Nanobody substitutions against a Citrobacter HAD family hydrolase

A phenylalanine on a helix, with a glutamate immediately beside it, marks this site on the target, a HAD family hydrolase from the Citrobacter freundii complex. Each effect reported here reflects how a structure prediction rates the interface, so structures and outcomes alike are computed, not measured.

Target sequence: MKTVVYDLDGTISKINTFKAWIIFSLLYSFVVLNIRDVIKIIELIVGRVLKKIDRVSFKENLLKMQNNNNWKRPGTYFANFIIPIFLRKDMMSHQNFDFRLLATAAPAIYVLPFFEKYGYFTDVICTDFDQYGVFCETLADIKAKAVLARLNNIEIDLFYTDHSDDIPLAKYSRKIILVHPTEDTINKFKLADINIPYELY

Starting nanobody: QVQLQESGGGLVQAGGSLRLSCAASGSLSDFLRMGWYRQAPGKEREFVAAIVSNGITVYADSVKGRFTISRDNAKNTVYLQMNSLKPEDTAVYYCAVTLKENYSLQYWGQGTQVTVSS

Numbering runs sequentially along each chain, without an antibody scheme. All substitutions are in the nanobody, whose binding loops are CDR1, CDR2 and CDR3. Each mutant is compared with the parent sequence, the best design so far.

Mutant 1. Isoleucine 56 to asparagine changes a CDR2 residue lying against target Gly119 and Tyr120. The result is a predicted loss. Asn56 hydrogen-bonds to the target backbone at Gly119 and Phe121 and touches Thr122. These bonds probably fail to repay the loss of nonpolar cover on this loop.

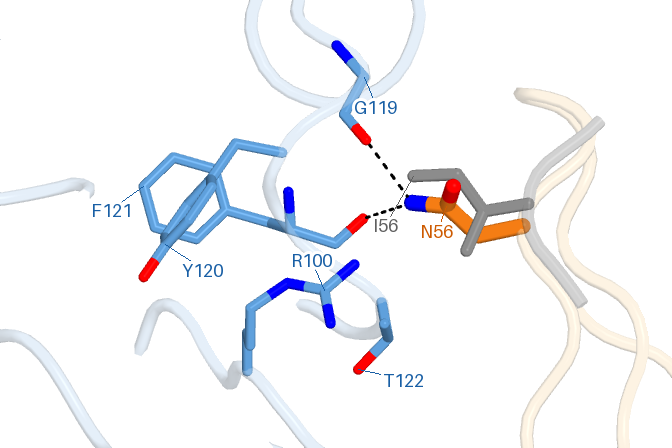
Isoleucine 56 to asparagine beside target Gly119 to Thr122, with the old side chain gray, the new one orange and target residues blue. These views use one predicted model apiece and draw its polar contacts as dashes; the discussion ignores those that don't recur across predictions.

Mutant 2. Arginine 33 to isoleucine, in CDR1, removes a salt bridge with target Asp123. The mutant outperforms in silico and becomes the parent sequence. Ile33 still touches Asp123 and also reaches target Phe115, suggesting that a compact hydrophobic side chain suits the ring's surroundings better than a long, charged one.

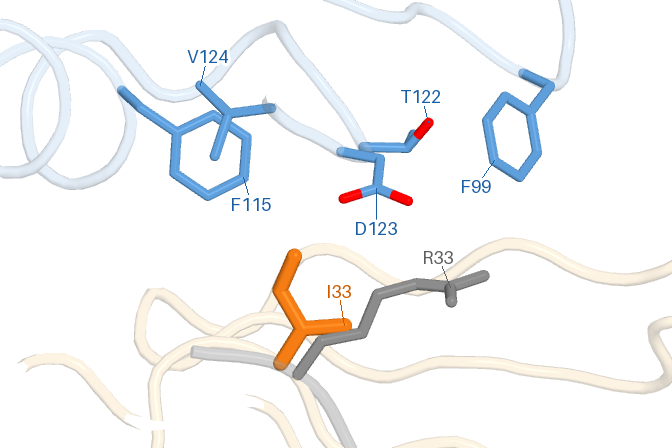
Arginine 33 to isoleucine near target Phe115 and Asp123.

Mutant 3. Tyrosine 103 to proline replaces a CDR3 residue that contacts target Leu112, Ile125, Cys126 and Asp128 and hydrogen-bonds to the Cys126 backbone. The prediction is essentially unchanged, and the parent sequence stays. Pro103 retains the Leu112 contact, and its backbone bonds to target Arg150, perhaps offsetting the lost packing.

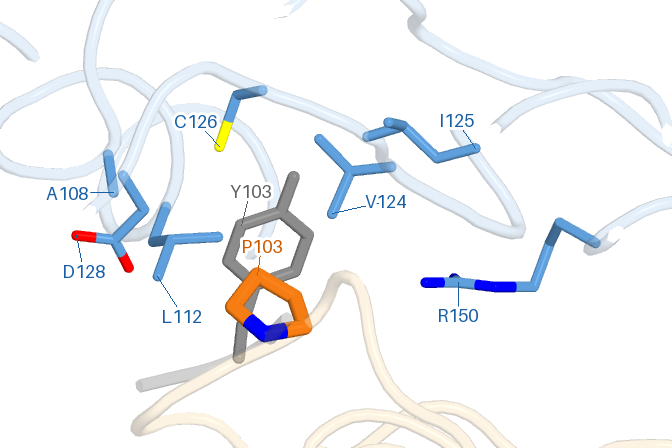
Tyrosine 103 to proline among target Leu112, Cys126 and Arg150.

Mutant 4. Leucine 32 to histidine alters a CDR1 contact with target Phe115, and serine 53 to glutamate alters a CDR2 hydrogen bond to target Glu116. A large predicted loss follows, with no reliable placement of the nanobody. Repulsion between the glutamates and added polarity beside the ring are both plausible causes.

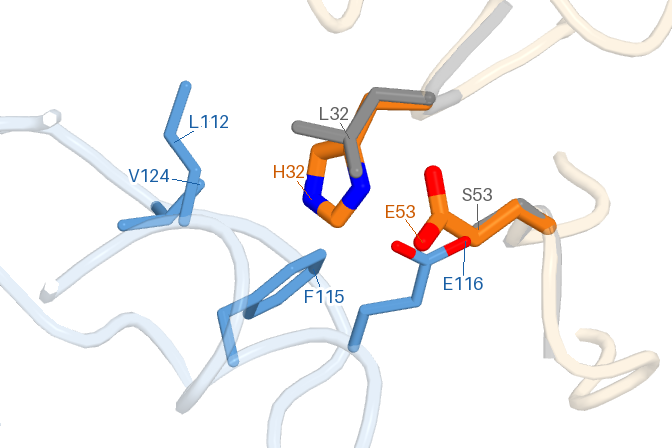
Leucine 32 to histidine and serine 53 to glutamate, overlaid on the parent's pose near target Phe115 and Glu116.

Mutant 5. Asparagine 54 to histidine changes a CDR2 residue that touches target Glu116 and bonds to its backbone. This mutant underperforms in silico. His54 meets target Phe115, Glu116 and Gly119 and bonds to the Phe121 backbone, but binder Ile33 loses Phe115 and binder Ile56 loses Gly119. The bulkier side chain may unsettle neighboring contacts.

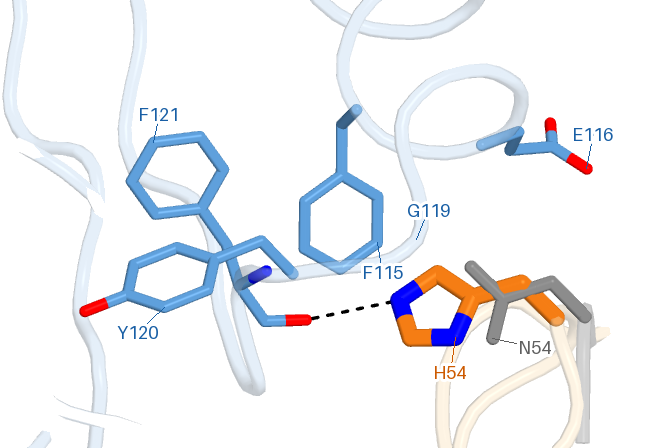
Asparagine 54 to histidine beside target Phe115, Glu116 and Phe121.

Mutant 6. Isoleucine 33 to histidine, serine 53 to arginine and tyrosine 103 to phenylalanine come together. On the target, the old residues respectively touch Phe115 and Asp123, Glu116, and the patch around Cys126. The predicted loss is large. The modelled complex is too uncertain to read contacts from, and no single substitution can be blamed.

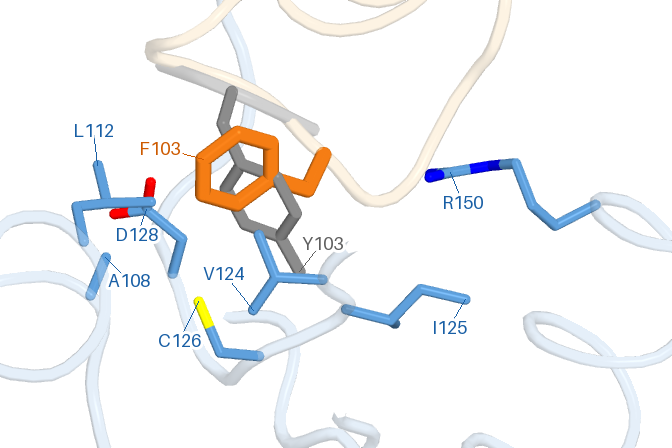
Tyrosine 103 to phenylalanine near target Leu112, Ile125 and Cys126.

Mutant 7. Tyrosine 103 to proline is paired with serine 104 to asparagine. The tyrosine occupies the patch around target Cys126, while the serine only grazes target Phe129 and Asp130. The pair brings a large predicted gain and is carried forward. Pro103 rests on target Leu112 and Asp128, while Asn104 meets target Ile125 and hydrogen-bonds to the Cys126 backbone. Both bond through their own backbones to target Arg150. Since proline alone is neutral, the asparagine appears to make the difference, possibly by restoring the Cys126 bond while proline stiffens the loop.

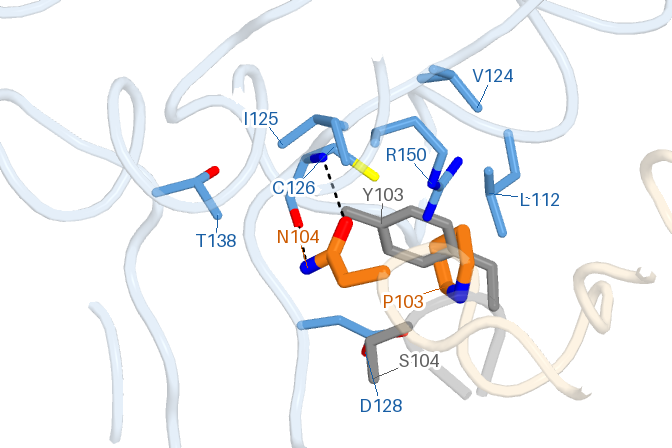
Tyrosine 103 to proline and serine 104 to asparagine beside target Ile125, Cys126 and Arg150.

Mutant 8. Asparagine 104 to serine, leucine 105 to glutamine and glutamine 106 to arginine rewrite part of CDR3. The asparagine engages target Ile125, Cys126 and Arg150, the leucine brushes Gln131 and Arg150, and the glutamine lies against Arg150. The outcome is a predicted loss. Ser104 and Gln105 hardly reach the target, while Arg106 forms a salt bridge with target Asp123 but sits near the positive Arg150. The missing asparagine contacts and charge repulsion may both contribute.

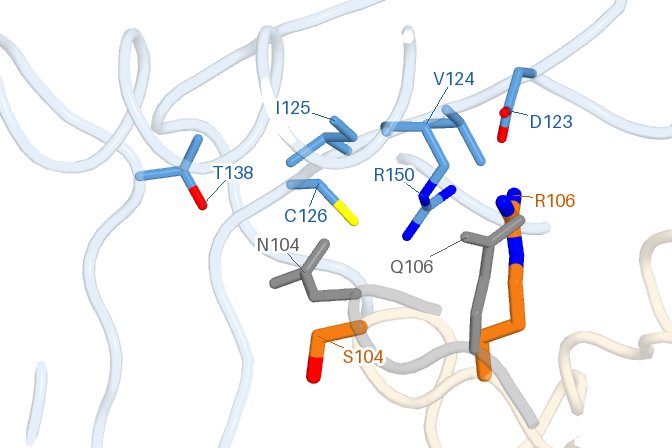
Asparagine 104 to serine and glutamine 106 to arginine near target Asp123, Cys126 and Arg150.

Mutant 9. Isoleucine 33 to phenylalanine changes a contact with target Asp123, while proline 103 to tyrosine and asparagine 104 to serine revert the pair facing target Leu112, Cys126 and Arg150. The mutant underperforms heavily in silico. Phe33 meets target Phe99 instead, Tyr103 touches target Ile125 and Cys126 and bonds to Thr138 and Arg150, and Ser104 makes little contact. Losing the Cys126 backbone bond probably matters, though the bulk at binder position 33 may too.

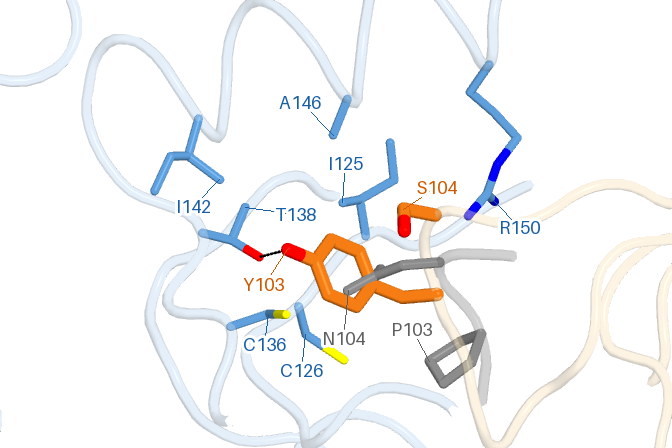
Proline 103 to tyrosine and asparagine 104 to serine near target Cys126, Thr138 and Arg150.

Mutant 10. Leucine 32 to methionine, serine 53 to arginine and leucine 105 to tyrosine are combined. Leu32 contacts target Phe115 and Glu116, Ser53 bonds to that glutamate, and Leu105 skims target Gln131 and Arg150. Together they give a predicted loss. Met32 touches target Leu112 and Phe115, and Tyr105 reaches target Asp130. Arg53 gains a salt bridge to Glu116 as binder Lys100 loses its own, so the new ion pair may be merely an exchange.

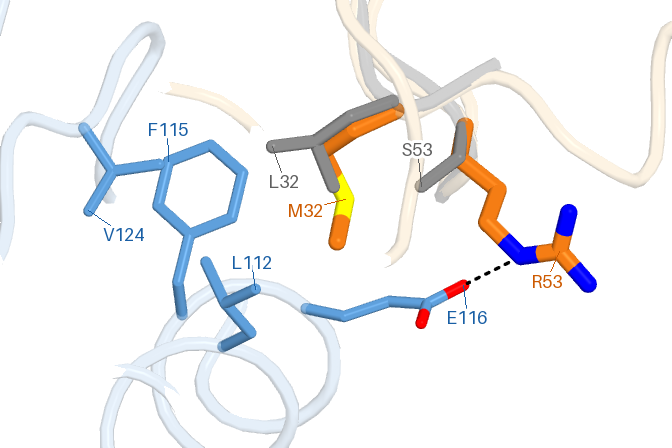
Leucine 32 to methionine and serine 53 to arginine beside target Leu112, Phe115 and Glu116.

Mutant 11. Isoleucine 33 to valine accompanies valine 52 to isoleucine and valine 58 to phenylalanine in CDR2. Ile33 touches target Asp123, Val52 target Phe115 and Thr122, and Val58 target Asp98, Phe99 and Thr122. A predicted gain makes this the parent sequence. Val33 keeps the Asp123 contact, and both it and Ile52 touch Phe115. Phe58 spans target Gly119 to Thr122, taking over contacts from binder Ile56, and framework Tyr37 now reaches target Phe99. Broad aromatic cover of the loop is a plausible reason, although no substitution is tested alone.

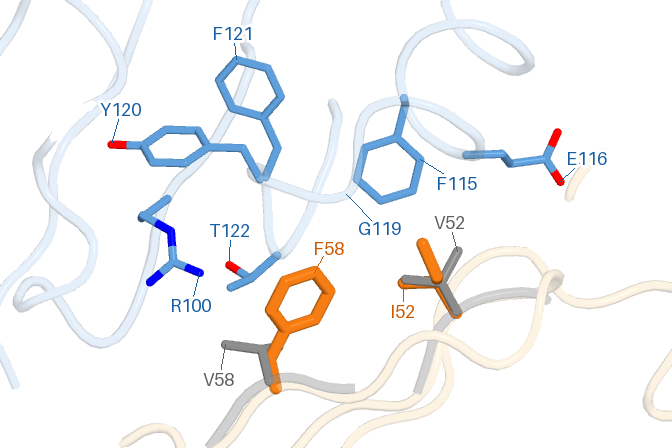
Valine 58 to phenylalanine and valine 52 to isoleucine near target Phe115 and Gly119 to Thr122, with the old binder overlaid on the new pose.

Mutant 12. Tyrosine 59 to histidine joins proline 103 to aspartate and asparagine 104 to glutamine. Tyr59 has no consistent partner, Pro103 contacts target Leu112, Asp128 and Arg150, and Asn104 bonds to target Cys126, Thr138 and Arg150. The mutant falls far behind in silico, and no dependable pose emerges. Aspartate could be repelled by Asp128, and glutamine may be too long to reproduce the asparagine's bonds.

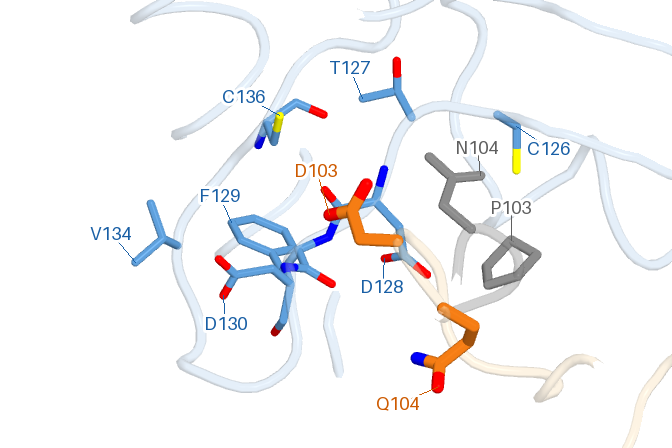
Proline 103 to aspartate and asparagine 104 to glutamine, overlaid on the parent's pose near target Cys126 and Asp128.

Mutant 13. Phenylalanine 58 to serine replaces the ring over target Gly119 to Thr122, and asparagine 102 to aspartate changes a CDR3 residue loosely adjoining target Asp128 to Gln131. The pair underperforms in silico. Ser58 reaches only Thr122, and Asp102 lies against target Asp130. Reduced loop coverage is a likely cost, and bringing two acids together may be another.

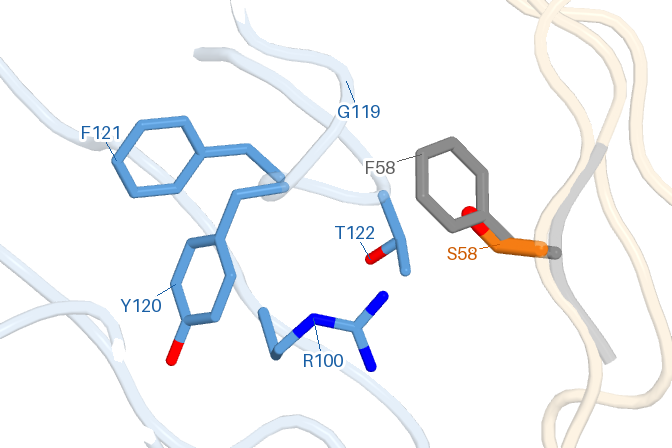
Phenylalanine 58 to serine beside target Gly119 to Thr122.

Mutant 14. Asparagine 102 to serine comes with tyrosine 107 to phenylalanine. The asparagine brushes target Asp128 to Gln131, and the tyrosine has no persistent contact. The prediction stays about level, so the parent sequence is retained. Ser102 bonds to the backbone of target Phe129, while Phe107 remains unengaged. Both positions seem peripheral.

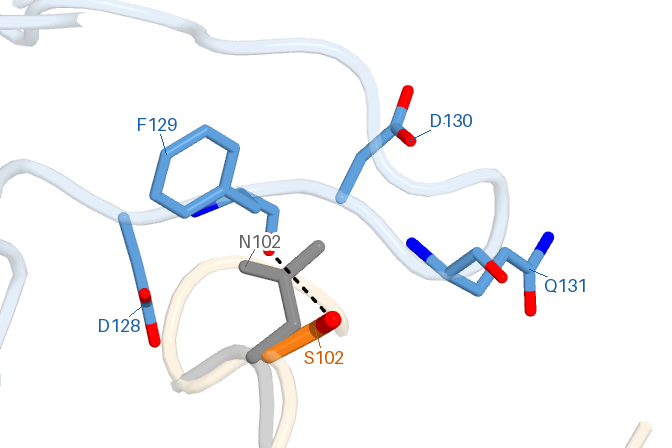
Asparagine 102 to serine near target Asp128 to Gln131.

Mutant 15. Leucine 32 to tyrosine, asparagine 54 to threonine and phenylalanine 58 to leucine are made together. On the target, the old residues respectively engage Phe115 and Glu116, the Glu116 backbone, and Gly119 to Thr122. The result is a large predicted loss. With the nanobody's position unresolved, contacts cannot explain it.

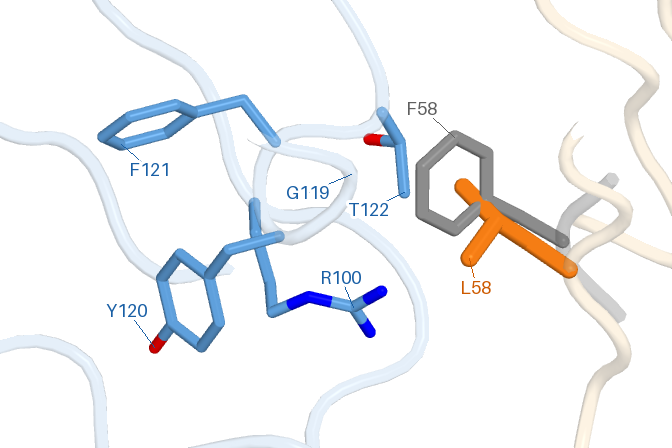
Phenylalanine 58 to leucine beside target Gly119 to Thr122.

Mutant 16. Leucine 32 to phenylalanine, phenylalanine 58 to valine and proline 103 to tyrosine involve all three loops. Leu32 touches target Phe115 and Glu116, Phe58 target Gly119 to Thr122, and Pro103 target Leu112, Asp128 and Arg150. This mutant underperforms by a wide margin in silico. Phe32 adds target Leu112 and Val124, and Tyr103 adds target Ala108 and Cys126, but Val58 keeps only Thr122. Binder Asn104 and Gln106 lose hydrogen bonds to target Thr138 and Arg150, respectively. The new rings may shift CDR3 while valine leaves the target loop less covered.

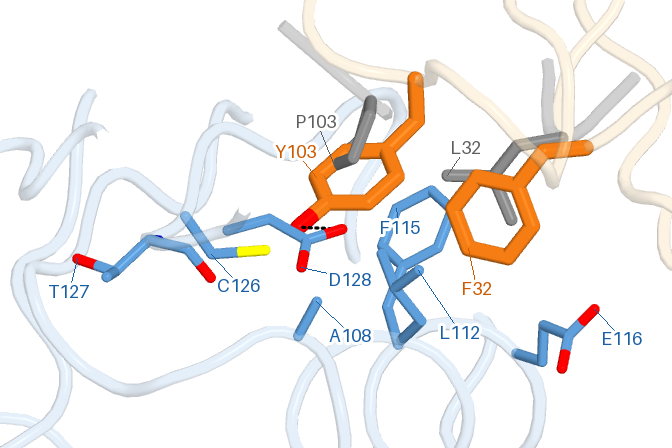
Proline 103 to tyrosine and leucine 32 to phenylalanine near target Leu112, Phe115 and Cys126.

The best design overall is mutant 11, a large predicted gain over the start with a confidently modelled interface. It carries Val33, Ile52, Phe58, Pro103 and Asn104.

Final nanobody: QVQLQESGGGLVQAGGSLRLSCAASGSLSDFLVMGWYRQAPGKEREFVAAIISNGITFYADSVKGRFTISRDNAKNTVYLQMNSLKPEDTAVYYCAVTLKENPNLQYWGQGTQVTVSS

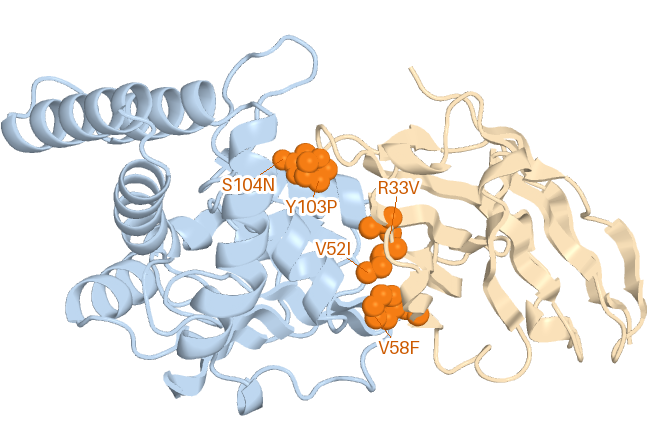
The final complex, with the target pale blue, the binder pale orange and side chains that differ from the start as orange spheres.

Against this target, the predictions favor aliphatic side chains at binder positions 32, 33 and 52 around target Phe115, even at the price of a salt bridge. They favor keeping the small, polar Ser53 and Asn54 for hydrogen bonds to target Glu116, and nonpolar cover over target Gly119 to Thr122, supplied here by Phe58. In CDR3, they favor Asn104 beside Pro103, engaging the backbone of target Cys126 along with Arg150. Binder positions 102 and 107 appear to tolerate mild changes.

Single substitutions argue against asparagine at binder position 56 and histidine at 54, despite the new contacts each makes. Combined mutants suggest, less firmly, avoiding rings at 32 and 33, smaller replacements for Phe58, any departure from Asn104, and like charges beside target Glu116, Asp128 or Arg150.